# Tuning an antibody against a Pseudomonas polyhydroxyalkanoic acid system protein

The target is a polyhydroxyalkanoic acid system protein from Pseudomonas: MAQEISITRFHALGLELAMDKARALVTDLSQQYGLKHQWSGNNASVKHGLTGITGQLKVAEDELRVYVDLNFLQRALKGLIEAEINKVLDSALT

The starting antibody Fv, with each chain numbered sequentially: VH: EVQLQESGPSLVKPSQTLSLTCSVTGDSVTSGIWSWIRKFPGNKLEYMGYINPEGGTAYHPSLKSRISITRDTSKNQHYLQLSSVTTEDTATYYCANLQKDYWGEGTLVTVSA VL: DIVLTQSPATLSVTPGDSVSLSCRASQSILFFLHWYQQKSHESPRLLIKYMPILNSGIPSRFSGSGSGTDFTLSINSVETEDFGMYFCQQSANDHITFGGGTKLEIK

Co-folded model of the target and the binder:
Amino acid sequence: MAQEISITRFHALGLELAMDKARALVTDLSQQYGLKHQWSGNNASVKHGLTGITGQLKVAEDELRVYVDLNFLQRALKGLIEAEINKVLDSALT
Amino acid sequence: EVQLQESGPSLVKPSQTLSLTCSVTGDSVTSGIWSWIRKFPGNKLEYMGYINPEGGTAYHPSLKSRISITRDTSKNQHYLQLSSVTTEDTATYYCANLQKDYWGEGTLVTVSA
Amino acid sequence: DIVLTQSPATLSVTPGDSVSLSCRASQSILFFLHWYQQKSHESPRLLIKYMPILNSGIPSRFSGSGSGTDFTLSINSVETEDFGMYFCQQSANDHITFGGGTKLEIK
């Protein structure tokens, strides 16, 4: 299955601290955008109810991976969503 | 062509329950998100809530204790119930599908003793 | 709730003028901002969806710009049929809200 957005960010935080930052990030974005979210181990899945946009966040010792699935009608929004994700990751991993 | 038609009483007494029906032709009430919006005197719009394809609902927080949105797929209708109304609930009520830009004509409901 | 503040409340113009209507959000809503037109005794009509996408059938004199918290609806060369109310609406979360509206009227 092809994902519309796939972002990898390397970090030197280690798993424990990266998970703390990832949990805070998912909580903040869920409040801001009304996301439904669920954690399974070091992975989070999210869904924006009004648009159906879904995402996954995978946390590892030295990297974060973000995947976002867009439906056909949302392809025009890809650049805007990708830019916002990069902006949020920049802030979270500092 | 898709048409949405609101129906129900135009006058409701305080403390009663306001019940409105949205009849949809040309599309299915299980196709997408179907909403209720109201316009107050003074041209202020308030989004009241929706029902999604799975039958799940979400409501404006200020209305959550007194609003119910339901549907009947065999009649292709969805419904608004707003309990314990006051004169502050006087408004024009619209049913809509915002994503597809479908709107009913609106129905004025006056809450008056 | 996300508050949308529209300005000005009233905009008086002559047909042929170009105008801009402002909508500011109390927090970032990215591109989840929509614009509606509502004329007297009519239902609202979607002009712009998910900034900056023009809705099908809407004349190209309408355009949207902005992102995040500051958004603008522009009408290039206003026509007589354009007079009426304009509302912004956000769908960033399940608590959809509308702006207070801008009345576009003939000068």
């Amino acid at each position: 299955m092809a994902q519309e957005i796939s972002i990898t960010r390397f970090h030197a935080l280690g798993l424990e601290l990266a998970m703390d930052k990832a949990r805070a990030l998912v909580t903040d974005l869920s409040q801001q955008y009304g996301l439904k979210h669920q954690w399974s181990g070091n992975n989070a899945s999210v869904k924006h109810g009004l648009t159906g946009i879904t995402g996954q966040l995978k946390v590892a010792e030295d990297e974060l991976r973000v995947y976002v699935d867009l439906n056909f009608l949302q392809r025009a929004l890809k650049g805007l969503i990708e830019a916002e994700i990069n902006k949020v990751l920049d802030s979270a991993l500092t | 062509e898709v048409q949405l038609q609101e129906s129900g009483p135009s006058l409701v007494k305080p403390s009663q329950t306001l019940s409105l029906t949205c009849s949809v032709t040309g599309d299915s009430v299980t196709s997408g998100i179907w909403s209720w919006i109201r316009k107050f005197p003074g041209n202020k719009l308030e989004y009241m809530g929706y029902i999604n394809p799975e039958g799940g609902t979400a409501y404006h927080p200020s209305l959550k204790s007194r609003i119910s949105i339901t549907r009947d797929t065999s009649k292709n209708q969805h419904y608004l119930q707003l309990s314990s109304v006051t004169t502050e609930d006087t408004a024009t009520y619209y049913c809509a599908n915002l994503q597809k830009d479908y709107w009913g004509e609106g129905t004025l409901v006056t809450v008056s003793a | 709730d996300i508050v949308l503040t529209q300005s000005p409340a009233t905009l008086s113009v002559t047909p042929g003028d170009s105008v801009s209507l402002s909508c500011r959000a109390s927090q970032s809503i990215l591109f989840f901002l929509h614009w509606y037109q509502q004329k007297s005794h009519e239902s609202p009509r979607l002009l712009i969806k998910y900034m900056p996408i023009l809705n099908s059938g809407i004349p190209s004199r309408f355009s949207g710009s902005g992102s995040g918290t500051d958004f603008t609806l522009s009408i290039n060369s206003v026509e007589t049929e354009d007079f009426g109310m304009y509302f912004c609406q956000q769908s960033a979360n399940d608590h959809i809200t509308f702006g207070g509206g801008t009345k576009l009227e003939i000068k």

None of these binders has been made or tested, so every structure and binding effect here is a prediction.

## The light chain near target T51 and L77

Q: Light-chain P52, in CDR-L2, has no lasting contact with the target. Would the P52F variant be expected to bind less well than the starting design?

A: No, better binding is predicted, and this becomes the working design. The phenylalanine rests against target L77 and L80, probably covering a greasy helical surface that proline leaves exposed.

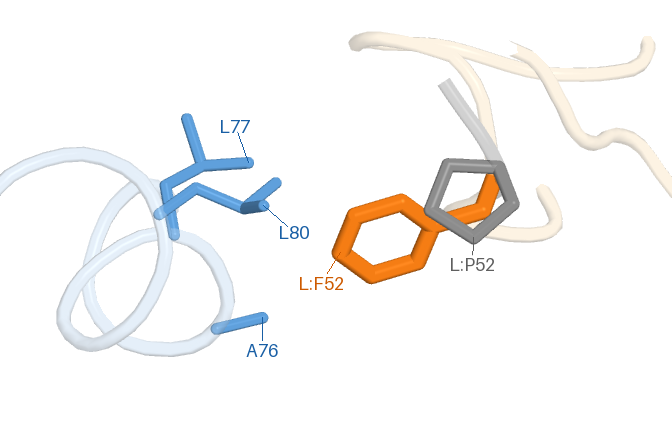
Light-chain P52F, with the old side chain in gray, the new one in orange and target A76, L77 and L80 in blue. These views use one predicted model apiece and draw its polar contacts as dashes; a bond that most other predictions lack is treated as absent in the text.

Q: Light-chain S91, in CDR-L3, only grazes target H48 and L50. Is the S91F variant expected to keep, gain or lose binding?

A: It is expected to gain a great deal, so S91F joins the working design. The ring settles against target T51. Elsewhere, light-chain Y50 gains a hydrogen bond to target Q74, and light-chain I53 reaches target L73. The larger side chain may fill a gap and help seat the neighboring loop.

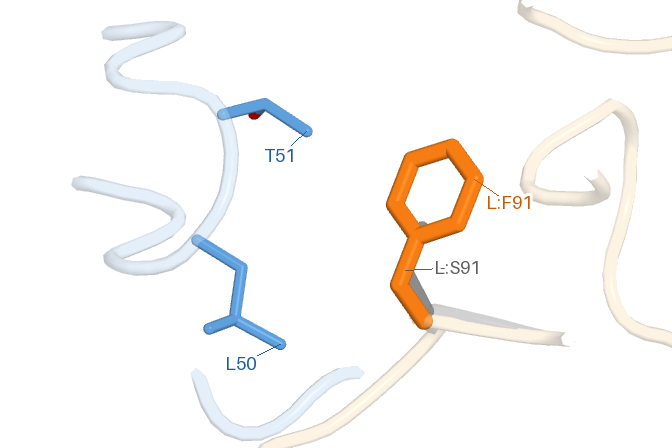
Light-chain S91F beside target L50 and T51.

Q: Light-chain Y50 lies against target T51, L73 and L77 and hydrogen-bonds to Q74. Would Y50M disrupt modelled binding?

A: Yes, predicted binding is badly disrupted, and tyrosine stays. The antibody adopts a different pose, with methionine against target L77, L80 and I81. Tyrosine's ring and hydroxyl may help fix an orientation that a flexible, nonpolar side chain cannot hold.

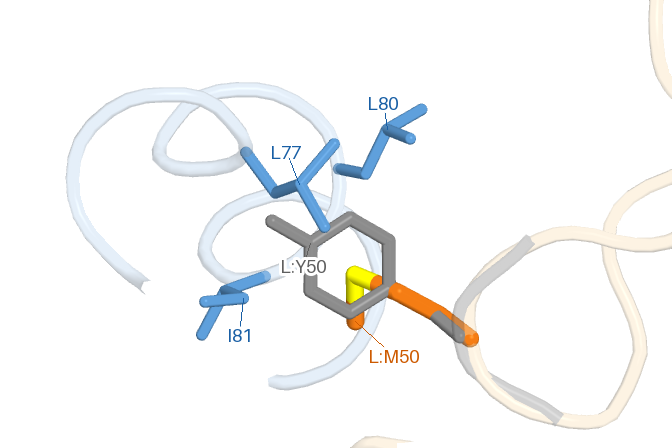
Light-chain Y50M, with the old binder laid onto the new pose beside target L77, L80 and I81.

Q: Light-chain I53 touches target L73 and A76. Does I53F tend to improve or spoil computed binding?

A: It is predicted to spoil binding, so the mutation is dropped. Phenylalanine keeps those partners and adds target L77, but neighboring light-chain F52 loses its contact with target A76. Adjacent rings may be competing for the same small surface.

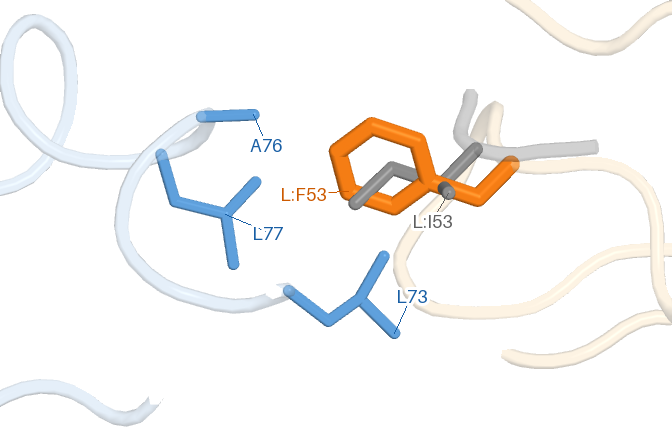
Light-chain I53F with target L73, A76 and L77.

## The heavy-chain H2 and H1 loops

Q: Heavy-chain Y50, in CDR-H2, leans on L50 in a target loop. Would the Y50G variant be expected to bind less well than the working design?

A: Yes, weaker binding is predicted, and tyrosine is kept. Glycine makes no stable contact with the target. Removing the ring presumably takes away part of the hydrophobic cover around the target leucine.

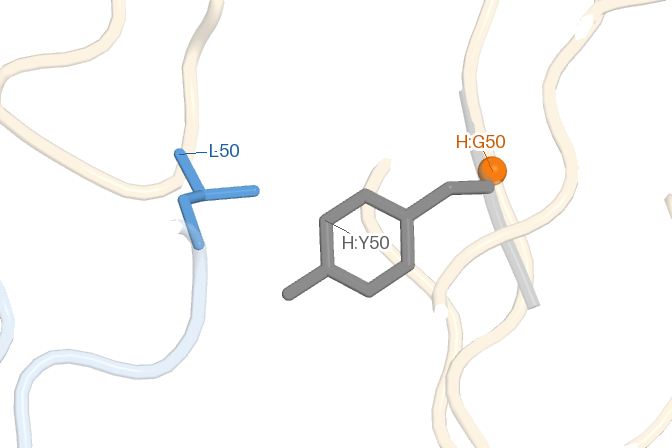
Heavy-chain Y50G beside target L50.

Q: Heavy-chain V29, in CDR-H1, has no regular partner on the target. Is the V29I variant expected to keep, gain or lose binding?

A: It is predicted to keep about the same binding, and the working design stays as it is. Isoleucine finds no partner either, so this conservative change probably sits too far from the interface to matter.

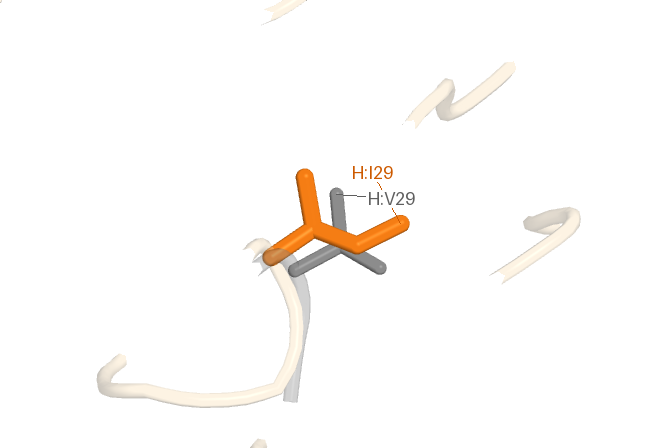
Heavy-chain V29I, with no target residue close enough to be drawn.

## The light-chain loops near target Y33 and H48

Q: Light-chain N93, in CDR-L3, brushes target Q32, Y33, G34, H48 and L50. Would N93Y be expected to disrupt binding?

A: Yes, modelled binding falls sharply, and asparagine stays. Tyrosine makes firmer contact with target Q32 and Y33, so the contacts alone do not explain the loss. The loop may depend on asparagine's compact amide or its tolerance for unusual backbone angles.

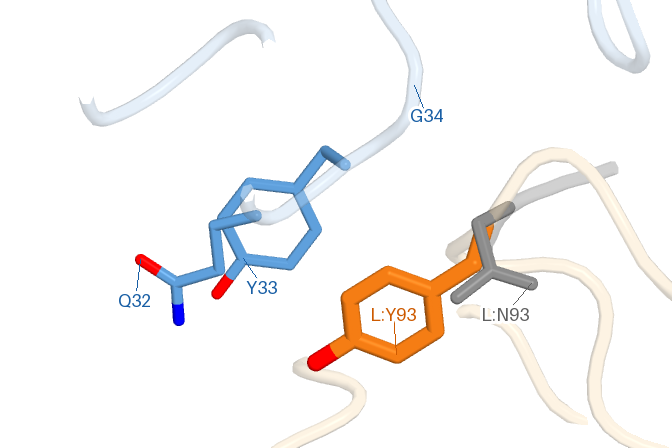
Light-chain N93Y with target Q32, Y33 and G34.

Q: Light-chain L30, in CDR-L1, nestles against target Y33 and E84. Does L30H tend to help or harm modelled binding?

A: It greatly harms predicted binding and is set aside. Histidine keeps the contact with target Y33 but loses E84. A flat, polar ring is probably a poor substitute for leucine's branched hydrocarbon shape.

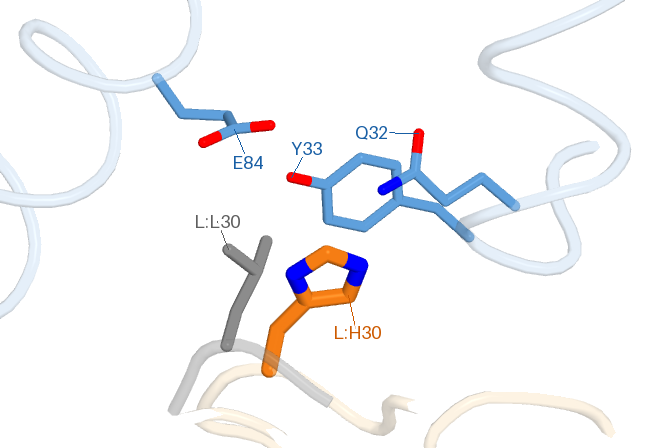
Light-chain L30H with target Q32, Y33 and E84.

Q: Light-chain A92 forms a backbone hydrogen bond to target H48. Would A92G be expected to bind less well than the working design?

A: Yes, weaker binding is predicted, so alanine remains. The hydrogen bond survives, leaving no obvious cause among the contacts. One possibility is that glycine loosens CDR-L3, making its bound shape more costly to hold.

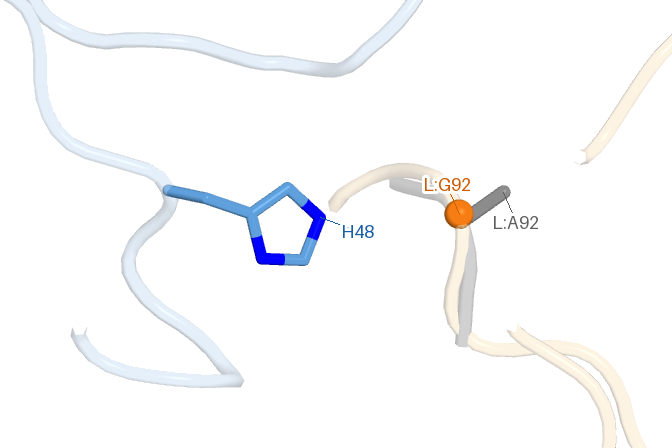
Light-chain A92G beside target H48.

Q: Light-chain S28, in CDR-L1, has no persistent target contact in the working design. Is S28Y expected to keep, gain or lose binding?

A: A gain is predicted, and S28Y enters the working design alongside light-chain P52F + S91F. The new residue makes a backbone hydrogen bond to target Q32, and it both lies against and hydrogen-bonds to target E84. Tyrosine probably helps by carrying a hydroxyl much farther than serine can, on a ring that adds contact of its own.

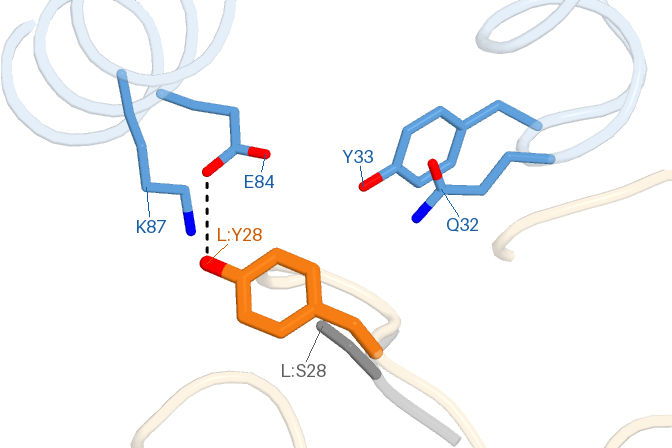
Light-chain S28Y with target Q32, Y33, E84 and K87.

Q: Light-chain L30 still sits against target Y33 and E84 in the updated working design. Would L30Y disrupt computed binding?

A: Yes, a severe disruption is predicted, and leucine is retained. Tyrosine touches the same target residues, so a lost partner is not the explanation. As with histidine, the ring may fit poorly in a space that suits leucine.

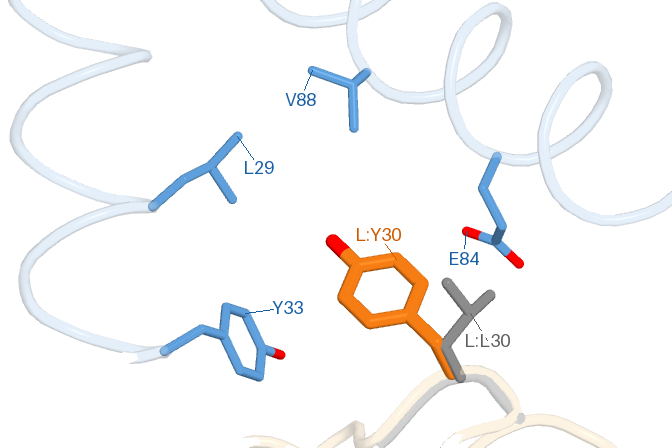
Light-chain L30Y with target L29, Y33, E84 and V88.

## The CDR2 loops of both chains

Q: Heavy-chain Y50 rests on target L50. Does Y50F, which removes only the hydroxyl, tend to improve or spoil predicted binding?

A: It spoils computed binding and is not carried forward. Phenylalanine still meets target L50, so the contacts do not account for the drop. Taken with the glycine variant, this suggests that a ring alone is insufficient and that the hydroxyl contributes too.

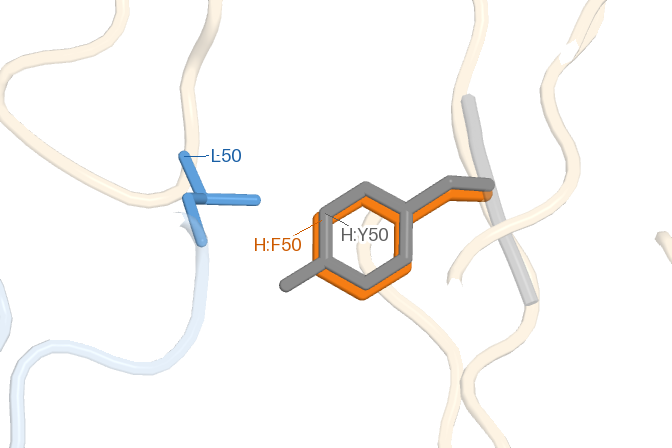
Heavy-chain Y50F beside target L50.

Q: Light-chain F52 covers target A76, L77 and L80. Would the F52S variant be expected to bind less well?

A: Yes, weaker binding is predicted, and phenylalanine stays. Serine holds none of those contacts, and although light-chain I53 picks up target L77, that apparently fails to compensate. Both proline and serine fare worse than phenylalanine, which suggests that this patch rewards a large hydrophobic side chain.

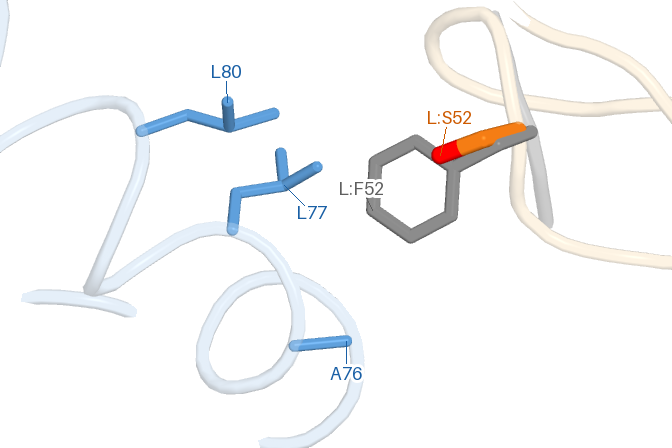
Light-chain F52S with target A76, L77 and L80.

## Around target Y33 and L50

Q: Light-chain N93 now rests against target Y33. Is the N93D variant expected to keep, gain or lose binding?

A: It is expected to lose binding, so the working design is unchanged. Aspartate only skims target Y33, G34, H48 and L50. It is nearly the same size as asparagine, so the likely cost lies in trading a neutral amide for a negative charge.

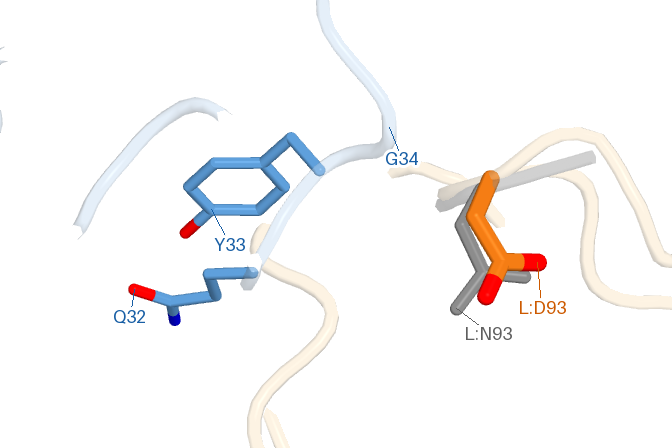
Light-chain N93D with target Q32, Y33 and G34.

Q: Light-chain L30 contacts target Y33 and E84. Would shortening it with L30V disrupt modelled binding?

A: Yes, predicted binding drops steeply, and leucine stays. Valine keeps both partners, so the cause is not evident from the contacts. With histidine and tyrosine also faring badly, the position seems to need leucine's particular length and branching as well as its hydrophobicity.

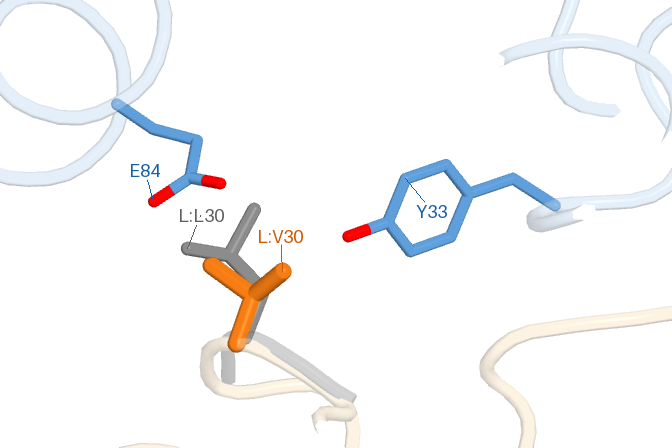
Light-chain L30V with target Y33 and E84.

Q: Heavy-chain Q99, in CDR-H3, makes only glancing contact with target L50. Does Q99W tend to improve or spoil computed binding?

A: It is predicted to spoil binding, and glutamine is kept. Tryptophan does press against target L50, which leaves the decline unexplained. Its bulk may carry a cost within the loop that outweighs the added contact.

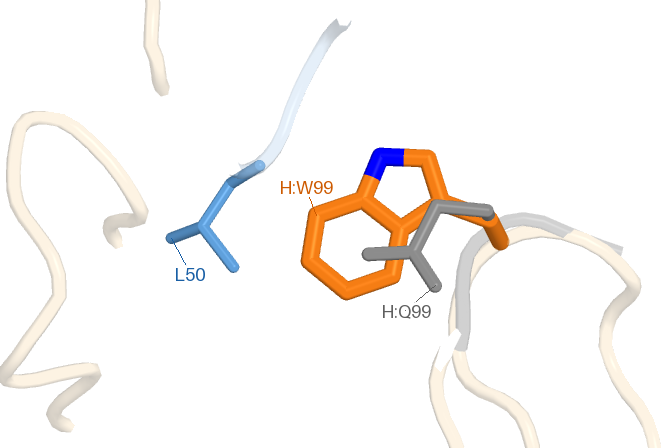
Heavy-chain Q99W beside target L50.

Q: Light-chain N93 lies against target Y33. Would N93I be expected to bind less well than the working design?

A: Yes, far weaker binding is predicted, and the mutation is left out. Isoleucine still touches target Y33, so the contacts give little clue. Across the variants here, a small, neutral, polar residue appears best suited, with the greasier tyrosine and isoleucine costing more than aspartate.

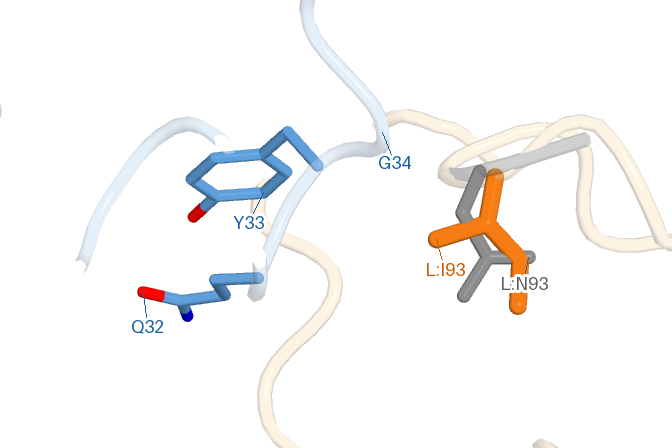
Light-chain N93I with target Q32, Y33 and G34.

Q: Light-chain I96, in CDR-L3, sits against target L50. Is I96R expected to keep, gain or lose binding?

A: A large loss is predicted, and isoleucine remains. Arginine still reaches target L50, while light-chain F52 loses contact with target A76. A long, charged side chain is probably hard to accommodate beside the target leucine, and it may disturb the fit farther away.

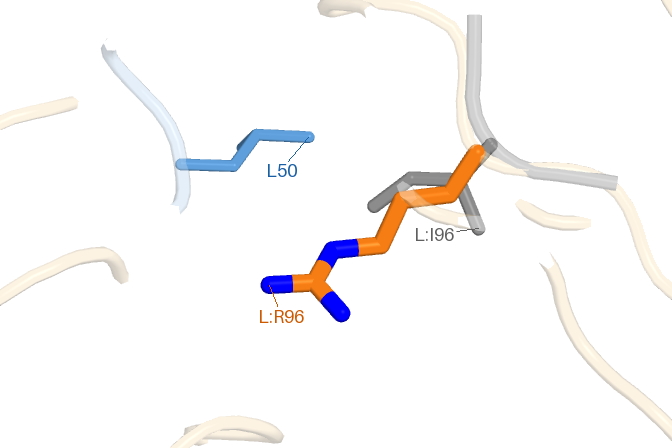
Light-chain I96R beside target L50.

## What this target wants from a binder

The best design overall carries light-chain S28Y + P52F + S91F. It is predicted to bind far better than the starting antibody, and its interface is modelled with confidence.

Its sequence is: VH: EVQLQESGPSLVKPSQTLSLTCSVTGDSVTSGIWSWIRKFPGNKLEYMGYINPEGGTAYHPSLKSRISITRDTSKNQHYLQLSSVTTEDTATYYCANLQKDYWGEGTLVTVSA VL: DIVLTQSPATLSVTPGDSVSLSCRASQYILFFLHWYQQKSHESPRLLIKYMFILNSGIPSRFSGSGSGTDFTLSINSVETEDFGMYFCQQFANDHITFGGGTKLEIK

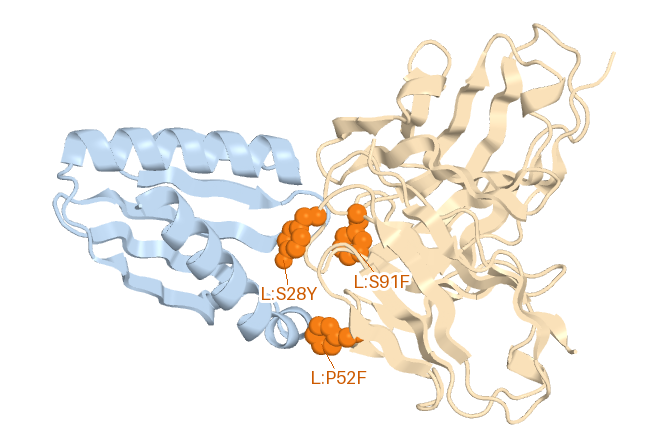
The whole final complex, with the target in pale blue, the binder in pale orange and the side chains that differ from the start as orange spheres.

The predictions favor an interface carried mostly by the light chain. The target's helical patch from L73 to I81 takes aromatic and aliphatic cover from light-chain F31, Y50, F52 and I53, with that tyrosine also hydrogen-bonding to target Q74. The target loop bearing L50 and T51 suits a ring at light-chain 91 and a nonpolar residue at light-chain 96, supported by heavy-chain I33 and Y50. At heavy-chain 50, tyrosine is preferred even over phenylalanine.

Around target Q32, Y33, H48 and E84, the preferences are exacting. The predictions favor a long-reaching hydrogen-bond donor such as tyrosine at light-chain 28, along with leucine at 30, alanine at 92 and asparagine at 93 of the same chain.

Each predicted gain comes from placing an aromatic ring where a small residue makes little or no contact, although light-chain N93Y and heavy-chain Q99W show that a light touch does not always invite more bulk. The predictions argue against stripping away rings that already meet the target, adding another at light-chain 53, putting charge at light-chain 93 or 96, and reshaping light-chain L30, even when the replacement touches the same target residues.